Designing a minibinder against a MOSC domain protein

The target was a MOSC domain-containing protein from Bacillaceae, possibly a single domain of it. Its binding site, built mostly from helices and loops, mixed charged side chains with hydrophobic patches.

Target sequence: MGKVVALSIGKEKSFTWKERNIQSAIGKEKVNEAILTFDGFVGDGVANTAFHGGKERAVCYYPYEHYKKWEEEFKATINPPAFGENICGTEFTEHNTYIGDIFSLGDAVVQVTQGRVPCSTISKYNQIDTFLSRIVETCYTGYFLKVLEEGVVSERSTFQLLDRPQDKVSVWDATKVMLLDRKNKDAMLSILQIEQLAEDWKNRYKKALEKIN

Starting 64-residue minibinder: MDEEDEEELNDMLDILLFMADQKGFSDESKKKVKEYAYENPEDFLDLIYSMDPEEIIKFFKKIV

Here is the predicted structure of the unmutated complex.
């Protein structure tokens, strides 16, 4: 049974990296509970709603299991939220979570839509210069969910699988193709069959397929 | 170039510029990579779709 380890929300803030000011919503703050609407958590950053994938990126999830790995690798203390995630949770990593998976999240119901294309802000915020490269190499990126039923989510909520419409393409599989294997025609054709896949990612795979010919 | 192509270009350019920094590209060289991408967006997208990030970095080492 998956557990919420940290629930975080926040708007864009400034932080300093190598004497530069960076504006980002990555530095979210932990909260005890929040209302999850179809547009995302009340009080969360506007940047999450600016693109075609707005509702399909309503919730950003990052697996708690990766925190220990990163701390050991970088010999650093890394506390949630370190990846701009709303939900740091247990049990459901990119490897064992599939595109289209439906979860209860507290009183809400959510559905996995895509992996995540990571941003260099992760390295800058955490002051770990190689972080982004290692995240890309491992595809330990976290993932996004859309909201199927609104509700209250708390830091003590559970994250439980309710339904799995397909079990052929994990979040990790889709993300690896997106980031590291952009010439894999067969994989992209298979991923594109998933109705629940985010429209932005569908379009990216389609454009990549067009370029292979 | 539509908004979806621009978002993908920006996502991948961000990753590439950060990797270039780690490979010792100067601020000036990173600026040239950025200029190439925005001055030649269709060619840059073709690179993104045909090469892995490490291959693209090797390509840019030759031209900056």
């Amino acid at each position: 049974m998956g557990k919420v380890v940290a629930l975080s929300i926040g708007k864009e803030k400034s932080f300093t990296w190598k004497e530069r000011n960076i504006q980002s919503a990555i530095g979210k703050e932990k909260v005890n509970e929040a209302i999850l609407t179809f547009d995302g958590f009340v009080g969360d950053g506007v940047a999450n709603t600016a693109f075609h994938g707005g509702k399909e990126r309503a919730v950003c999830y990052y697996p708690y299991e990766h925190y220990k790995k990163w701390e050991e690798e970088f010999k650093a203390t890394i506390n949630p939220p370190a990846f701009g995630e709303n939900i740091c949770g247990t049990e459901f990593t990119e490897h064992n979570t599939y595109i289209g998976d439906i979860f209860s999240l507290g009183d809400a119901v959510v559905q996995v839509t895509q992996g995540r294309v990571p941003c260099s802000t992760i390295s800058k915020y955490n002051q770990i210069d190689t972080f982004l490269s290692r995240i890309v190499e491992t595809c330990y990126t976290g993932y996004f969910l859309k909201v199927l039923e609104e509700g209250v989510v708390s830091e003590r909520s559970t994250f439980q699988l309710l339904d799995r419409p397909q079990d052929k393409v994990s979040v990790w599989d889709a993300t690896k193709v997106m980031l590291l294997d952009r010439k894999n025609k067969d994989a992209m054709l298979s991923i594109l069959q998933i109705e629940q896949l985010a429209e932005d990612w569908k379009n990216r795979y389609k454009k990549a397929l067009e370029k292979i010919n | 170039m539509d908004e979806e192509d621009e978002e993908e270009l920006n996502d991948m350019l961000d990753i590439l510029l950060f990797m270039a920094d780690q490979k010792g590209f100067s601020d000036e060289s990173k600026k040239k990579v950025k200029e190439y991408a925005y001055e030649n967006p269709e060619d840059f997208l073709d690179l993104i779709y045909s090469m892995d990030p490490e291959e693209i970095i090797k390509f840019f080492k030759k031209i900056v």

The binder's first helix ran from the target's basic Arg57, Arg204 and Lys207, past Val117, to Ser120, Asp129 and Leu132. Its third helix met target Arg182, Lys207 and Lys211. All structures and changes in binding described here were computed, not measured. Each variant was made from the best design so far and compared with it, and every swap was in the binder.

1. Phe18→Tyr came with Pro53→Asp. Phe18, in the first helix, lay against target Trp17, Ser120, Ser123, Lys124, Asp129 and Leu132, while Pro53, in the fourth, grazed target Leu179. The pair was predicted to be tolerated, without clear gain, and was not kept. Tyr18 hydrogen-bonded to the target's Asp129 backbone but left Trp17 and Lys124, and Asp53 formed a salt bridge with target Arg182. Gains and losses may have cancelled.

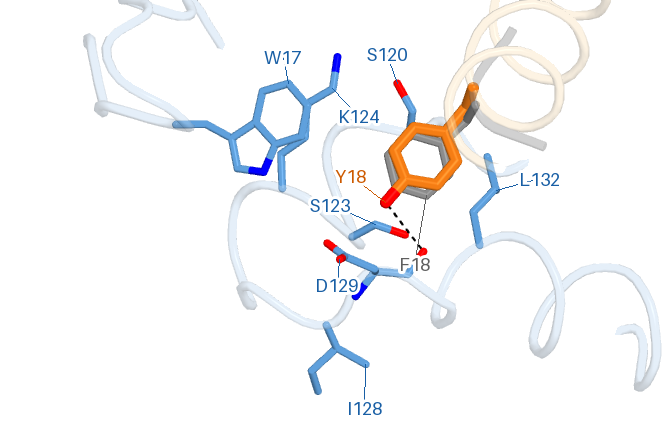
Phe18→Tyr, with the old side chain gray, the new one orange, and target residues including Trp17, Asp129 and Leu132 blue. In every panel, a dashed line is a polar contact in that particular model; only those that persist from model to model count as bonds in the text.

2. Glu3→Asp shortened a first-helix residue that had no stable contact with the target. Computed binding was essentially unchanged, and Glu3 stayed. Aspartate found no lasting partner either, which probably explains the indifference.

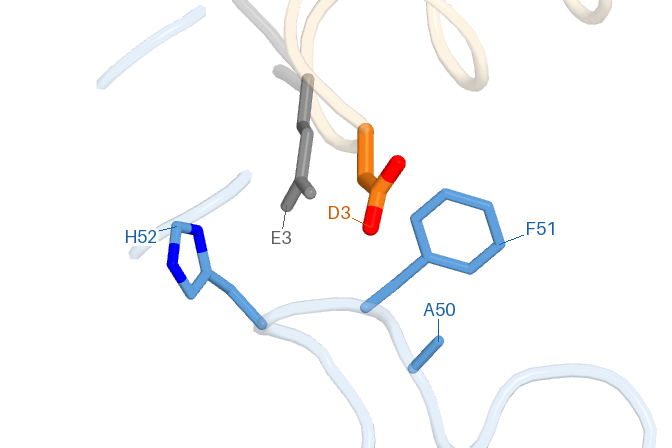
Glu3→Asp, shown with target Ala50, Phe51 and His52.

3. Pro53→Ile replaced the proline at the edge of target Leu179. This variant outperformed the starting design in silico and was carried forward. Ile53 only brushed target Val136 and Leu179, so the contacts explain little, although a larger hydrophobic side chain may have suited that nonpolar surface.

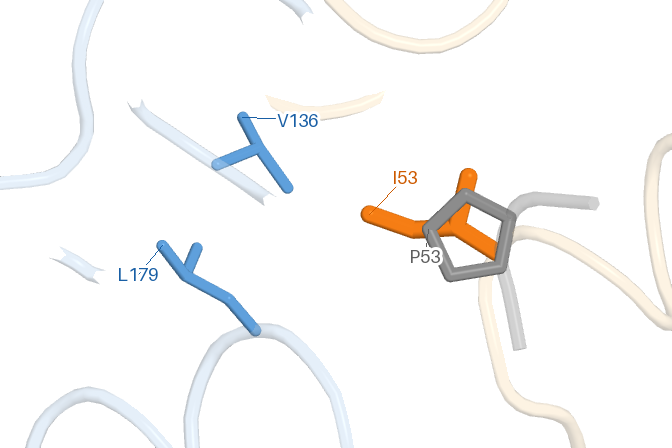
Pro53→Ile beside target Val136 and Leu179.

4. Ile15→Leu and Phe18→Met altered the first helix. Ile15 lightly touched target Val117, Pro118, Leu132 and Val136, and Phe18 covered target Ser120, Ser123, Asp129 and Leu132. Computed binding went down, and both swaps were dropped. Leu15 settled against target Pro118 and Leu132, but Met18 retained only Ser120 and Leu132. Losing the broad ring may have been the cost, though neither swap was tested alone.

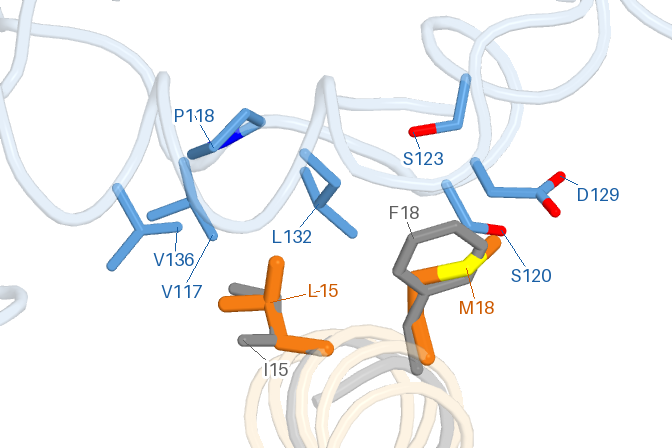
Ile15→Leu and Phe18→Met among target Pro118, Ser120, Asp129 and Leu132.

5. Phe18→Tyr was tried alone, on the ring lying over target Ser120, Ser123, Asp129 and Leu132. It was predicted to be advantageous and was kept. Tyrosine preserved those contacts and added a hydrogen bond to the target's Asp129 backbone, the likely source of the gain. Asp53 may have masked this benefit in the first variant.

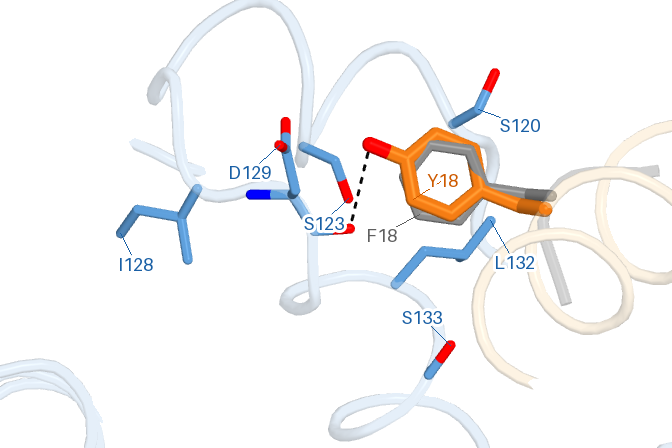
Phe18→Tyr with target Ser120, Ser123, Asp129 and Leu132.

6. Asp11→Ala removed a first-helix acid that rested on target Val117 and paired with Arg204. The variant underperformed in silico and was set aside. Ala11 scarcely reached Val117. Binder Glu8 picked up a salt bridge to target Arg204, but apparently could not make up for the lost charge and packing.

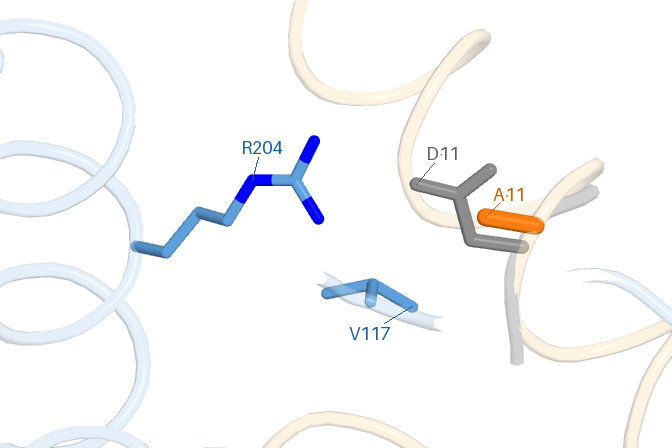
Asp11→Ala near target Val117 and Arg204.

7. Asp14→Glu accompanied Tyr18→Ile. Asp14, in the first helix, touched target Cys119 and hydrogen-bonded to both the backbone and side chain of Ser120, while Tyr18 covered the patch around target Asp129. The pair was predicted to be damaging and was discarded. Glu14 kept the hydrogen bonds, whereas Ile18 met only target Leu132 and Ser133. The Asp129 backbone lost its bonds to binder positions 18 and 22, making the missing tyrosine the likelier cause.

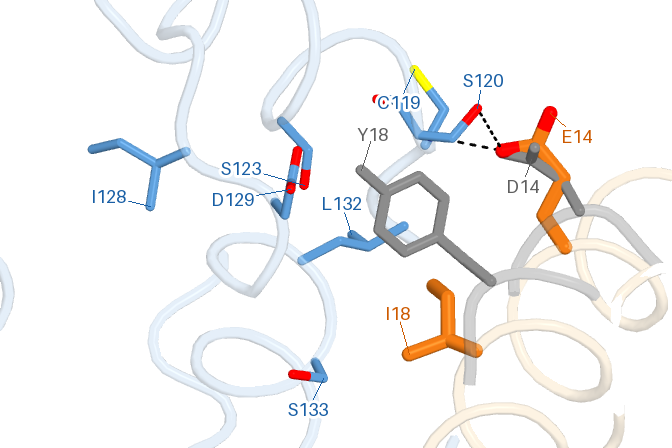
Asp14→Glu and Tyr18→Ile with target Cys119, Ser120, Asp129 and Leu132.

8. Glu3→Tyr changed a residue that now leaned on target Phe51. Computed binding fell, so Glu3 remained. Tyr3 contacted both Phe51 and His52 of the target, which leaves the decline unexplained.

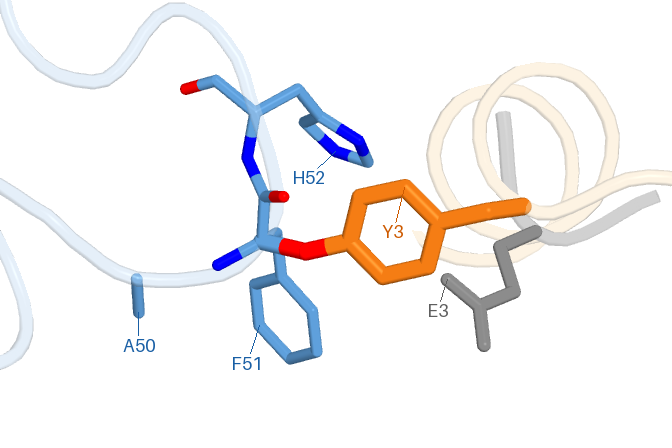
Glu3→Tyr beside target Phe51 and His52.

9. Gln22→Leu was combined with Ser50→Trp. Gln22, in the first helix, hydrogen-bonded to the target's Asp129 backbone, and Ser50, in the third, skimmed target Lys183 and Lys211. The combination underperformed in silico and was not retained. Trp50 lay against target Lys183, Lys211 and Ile212, with a backbone hydrogen bond to Lys183. However, Leu22 touched Asp129 without bonding to it, and binder Ile48 lost its backbone bond to target Arg182. These polar losses may have outweighed the added packing.

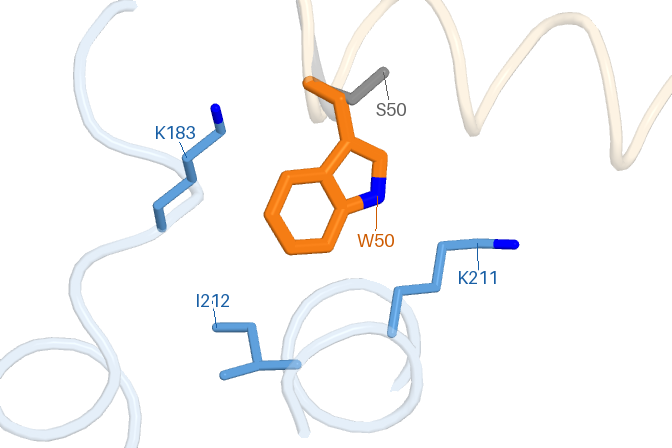
Ser50→Trp near target Lys183, Lys211 and Ile212, with the old binder overlaid on the new pose.

10. Asp14→Thr and Ile48→Asp changed the partner of target Ser120 and the third-helix residue whose backbone bonded to target Arg182. Computed binding went down sharply, and neither swap was kept. The binder could no longer be placed reliably, so no new contacts could be read. Threonine may have broken the Ser120 bonds, or a charge at position 48 may have disturbed the binder's fold.

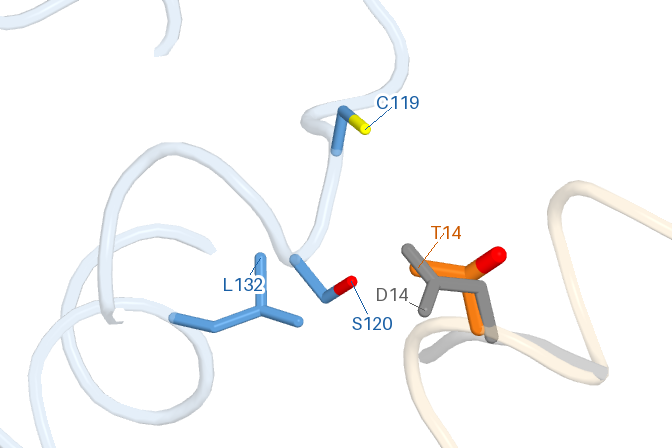
Asp14→Thr with target Cys119, Ser120 and Leu132.

11. Asp46→Gly removed a third-helix side chain that formed a salt bridge with target Lys211. The swap was predicted to be damaging and was dropped. Glycine made only faint contact with the lysine. The lost charge pair probably mattered, and glycine may also have loosened the helix.

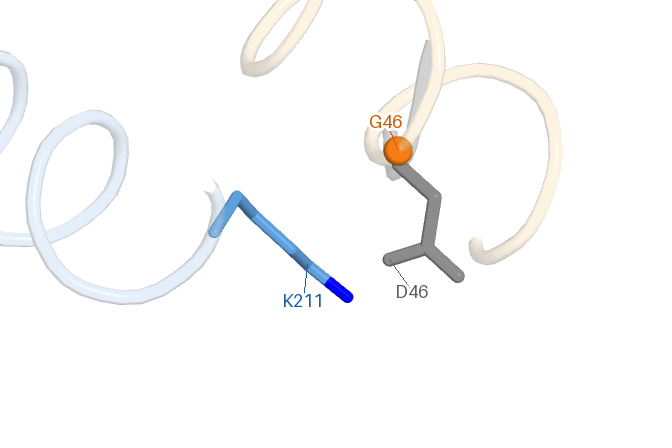
Asp46→Gly beside target Lys211.

12. Glu7→Arg reversed a first-helix charge. Glu7 hydrogen-bonded to target His52 and paired with Arg57, but also sat near the target's like-charged Asp200. The variant underperformed in silico, and Glu7 stayed. Arg7 formed a salt bridge with Asp200, yet gave up His52 and Arg57 and approached target Arg204. With those arginines nearby, the region seemed to prefer an acid.

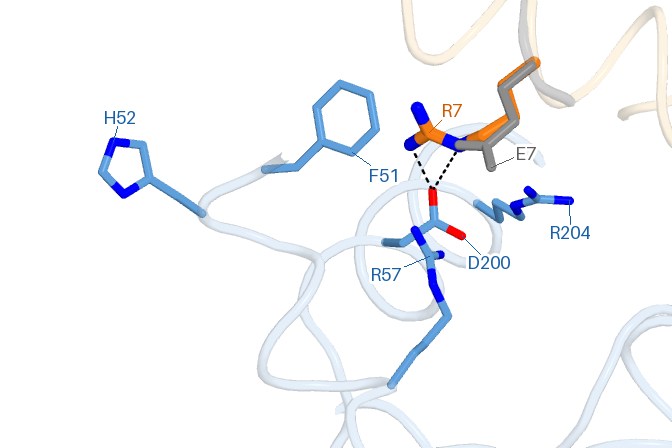
Glu7→Arg among target His52, Arg57, Asp200 and Arg204.

13. Glu7→Phe came with Asp52→Ser. Glu7 engaged target His52 and Arg57, and Asp52, in a binder loop, hydrogen-bonded to the target's Arg182 backbone. Computed binding declined, and the pair was abandoned. Phe7 rested on target Phe51 and His52, while Ser52 merely grazed target Leu180. Each swap removed polar interactions, so either could have been responsible.

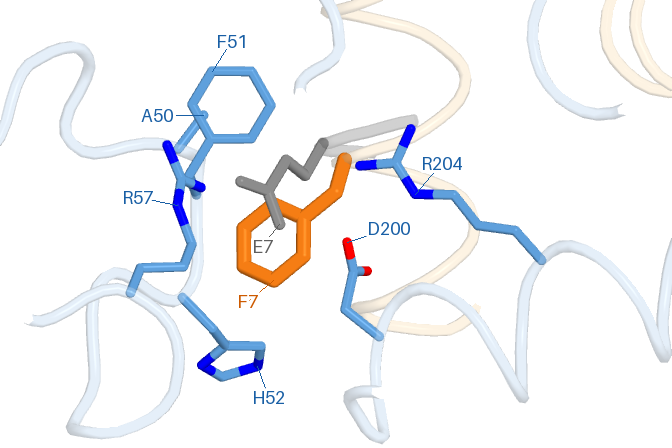
Glu7→Phe near target Phe51, His52 and Arg57.

14. Glu8→Val and Met12→Phe lay a turn apart on the first helix. Glu8 paired with target Arg182 and leaned on Arg204, while Met12 had no consistent partner. The variant outperformed the best design so far in silico, and both swaps were carried forward. Val8 stayed against Arg204, Phe12 reached target Leu179 and Arg182, and binder Glu7 gained a salt bridge to Arg204. Added hydrophobic contact plausibly repaid the lost charge pair, though neither swap can be credited alone.

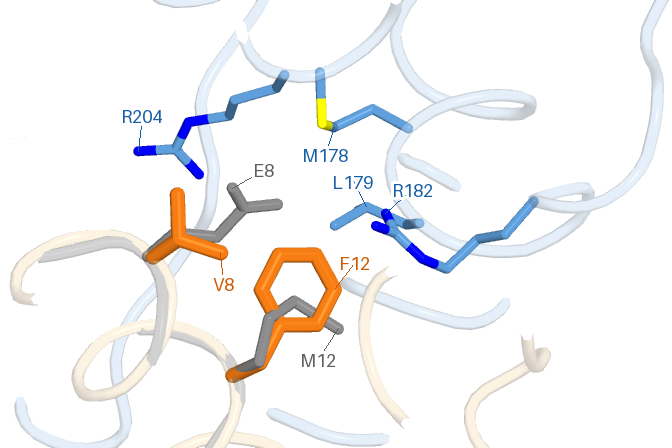
Glu8→Val and Met12→Phe with target Leu179, Arg182 and Arg204.

15. Glu7→Ser was paired with Phe12→Leu. Glu7 touched target Phe51 and bridged to Arg57 and Arg204, and Phe12 lay on target Leu179 and Arg182. The pair was predicted to be severely damaging and was discarded. Ser7 barely reached Arg204, and Leu12 only brushed Arg182 and Arg204. Losing salt bridges and aromatic packing together probably accounted for the size of the drop.

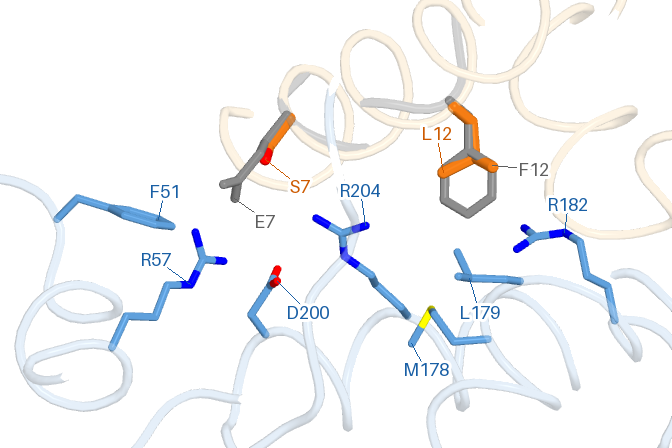
Glu7→Ser and Phe12→Leu with target Arg57, Leu179, Arg182 and Arg204.

16. Asp11→Glu came with Leu16→Asn. Asp11 contacted target Val117 and Arg204, while Leu16, also in the first helix, had no regular target contact. Computed binding went up, and both swaps were kept. Glu11 preserved the packing and salt bridge, and Asn16 remained unengaged. Binder Phe12, Tyr18 and Tyr49 gained contacts with target Val117, Ser133 and Arg204, respectively, while some other contacts disappeared. The longer acid may have let the binder settle differently, but its effect was not isolated.

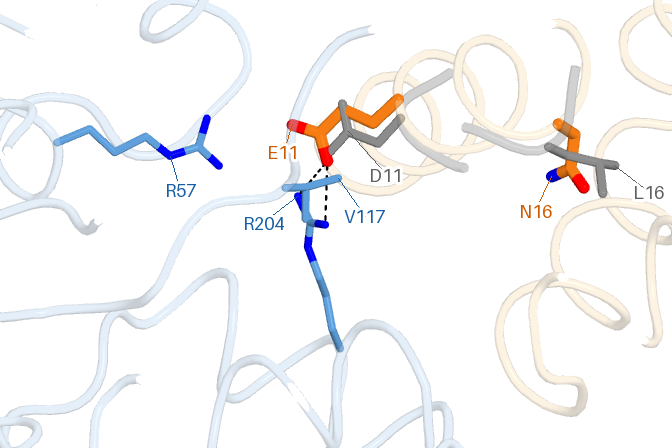
Asp11→Glu and Leu16→Asn, shown with target Arg57, Val117 and Arg204.

17. Ile15→Thr put a polar side chain where isoleucine lightly touched target Val117 and Pro118. The variant underperformed by a wide margin in silico, so Ile15 stayed. Thr15 hydrogen-bonded to the target's Pro118 backbone and met Leu132, and binder Tyr18 picked up target Trp17, Ser123 and Lys124. However, the contacts gained in the previous variant vanished. A hydroxyl in this hydrophobic patch may have shifted the helix unfavorably.

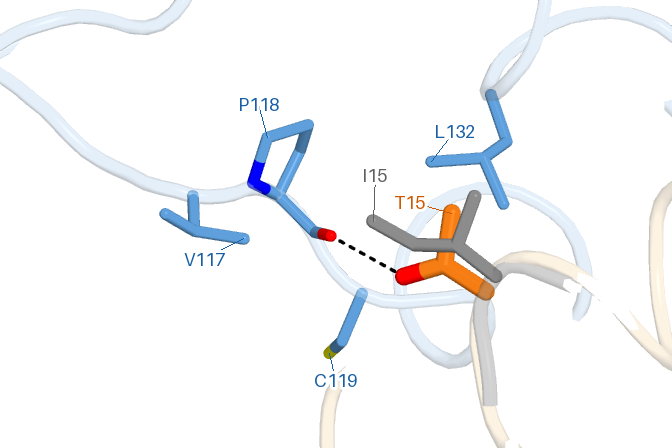
Ile15→Thr among target Val117, Pro118 and Leu132.

18. Glu7→Phe was combined with Tyr38→Phe. Glu7 touched target Phe51 and paired with Arg57, while Tyr38, in the second helix, grazed target Arg20. Computed binding went down, and neither swap was retained. Phe7 lay against target His52, and Phe38 had no stable contact. The missing Arg57 salt bridge was the likely cause, consistent with the other swaps at position 7.

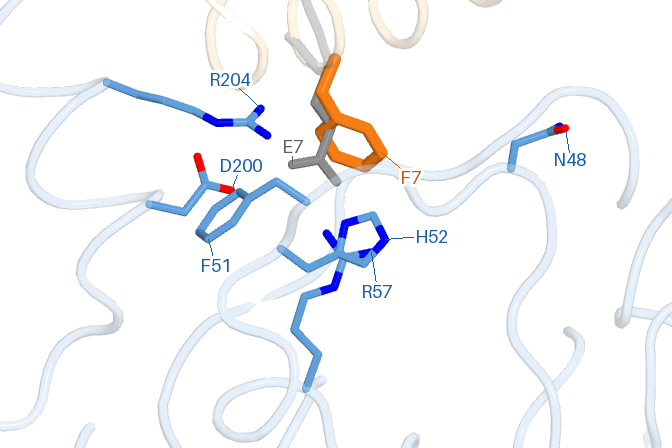
Glu7→Phe with target Phe51, His52 and Arg57.

The best design overall was variant 16, which carried Glu8→Val, Asp11→Glu, Met12→Phe, Leu16→Asn, Phe18→Tyr and Pro53→Ile. It far outperformed the starting design in silico, and its interface was predicted with confidence.

Final sequence: MDEEDEEVLNEFLDINLYMADQKGFSDESKKKVKEYAYENPEDFLDLIYSMDIEEIIKFFKKIV

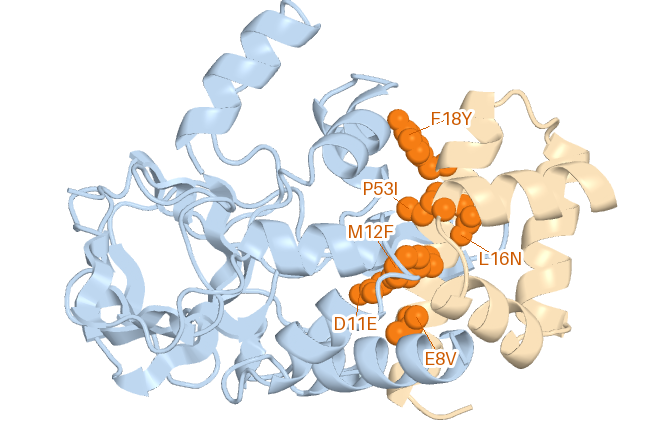
The final complex, with the target pale blue, the binder pale orange, and side chains that differ from the start as orange spheres.

The predictions favored a binder whose first helix carried most of the interface. They favored acids facing the target's basic residues: binder Glu7 at Arg57, Glu11 at Arg204 and, from the third helix, Asp46 at Lys211. An acid at binder position 14 supplied hydrogen bonds to target Ser120, although it was never varied alone. Position 18 did best as tyrosine, covering target Leu132 while bonding to the Asp129 backbone. Hydrophobic side chains were preferred at binder Ile15, near target Val117 and Pro118, and at Ile53, near target Leu179. Binder Val8 and Phe12 were favored as a pair, against target Arg204, Val117 and Leu179.

The predictions argued against removing or reversing those acids, making position 15 polar, and combinations that took the rings from positions 12 or 18. They also disfavored variants that gave up the hydrogen bonds to target Asp129 or Arg182, even when a bulky side chain added contact elsewhere.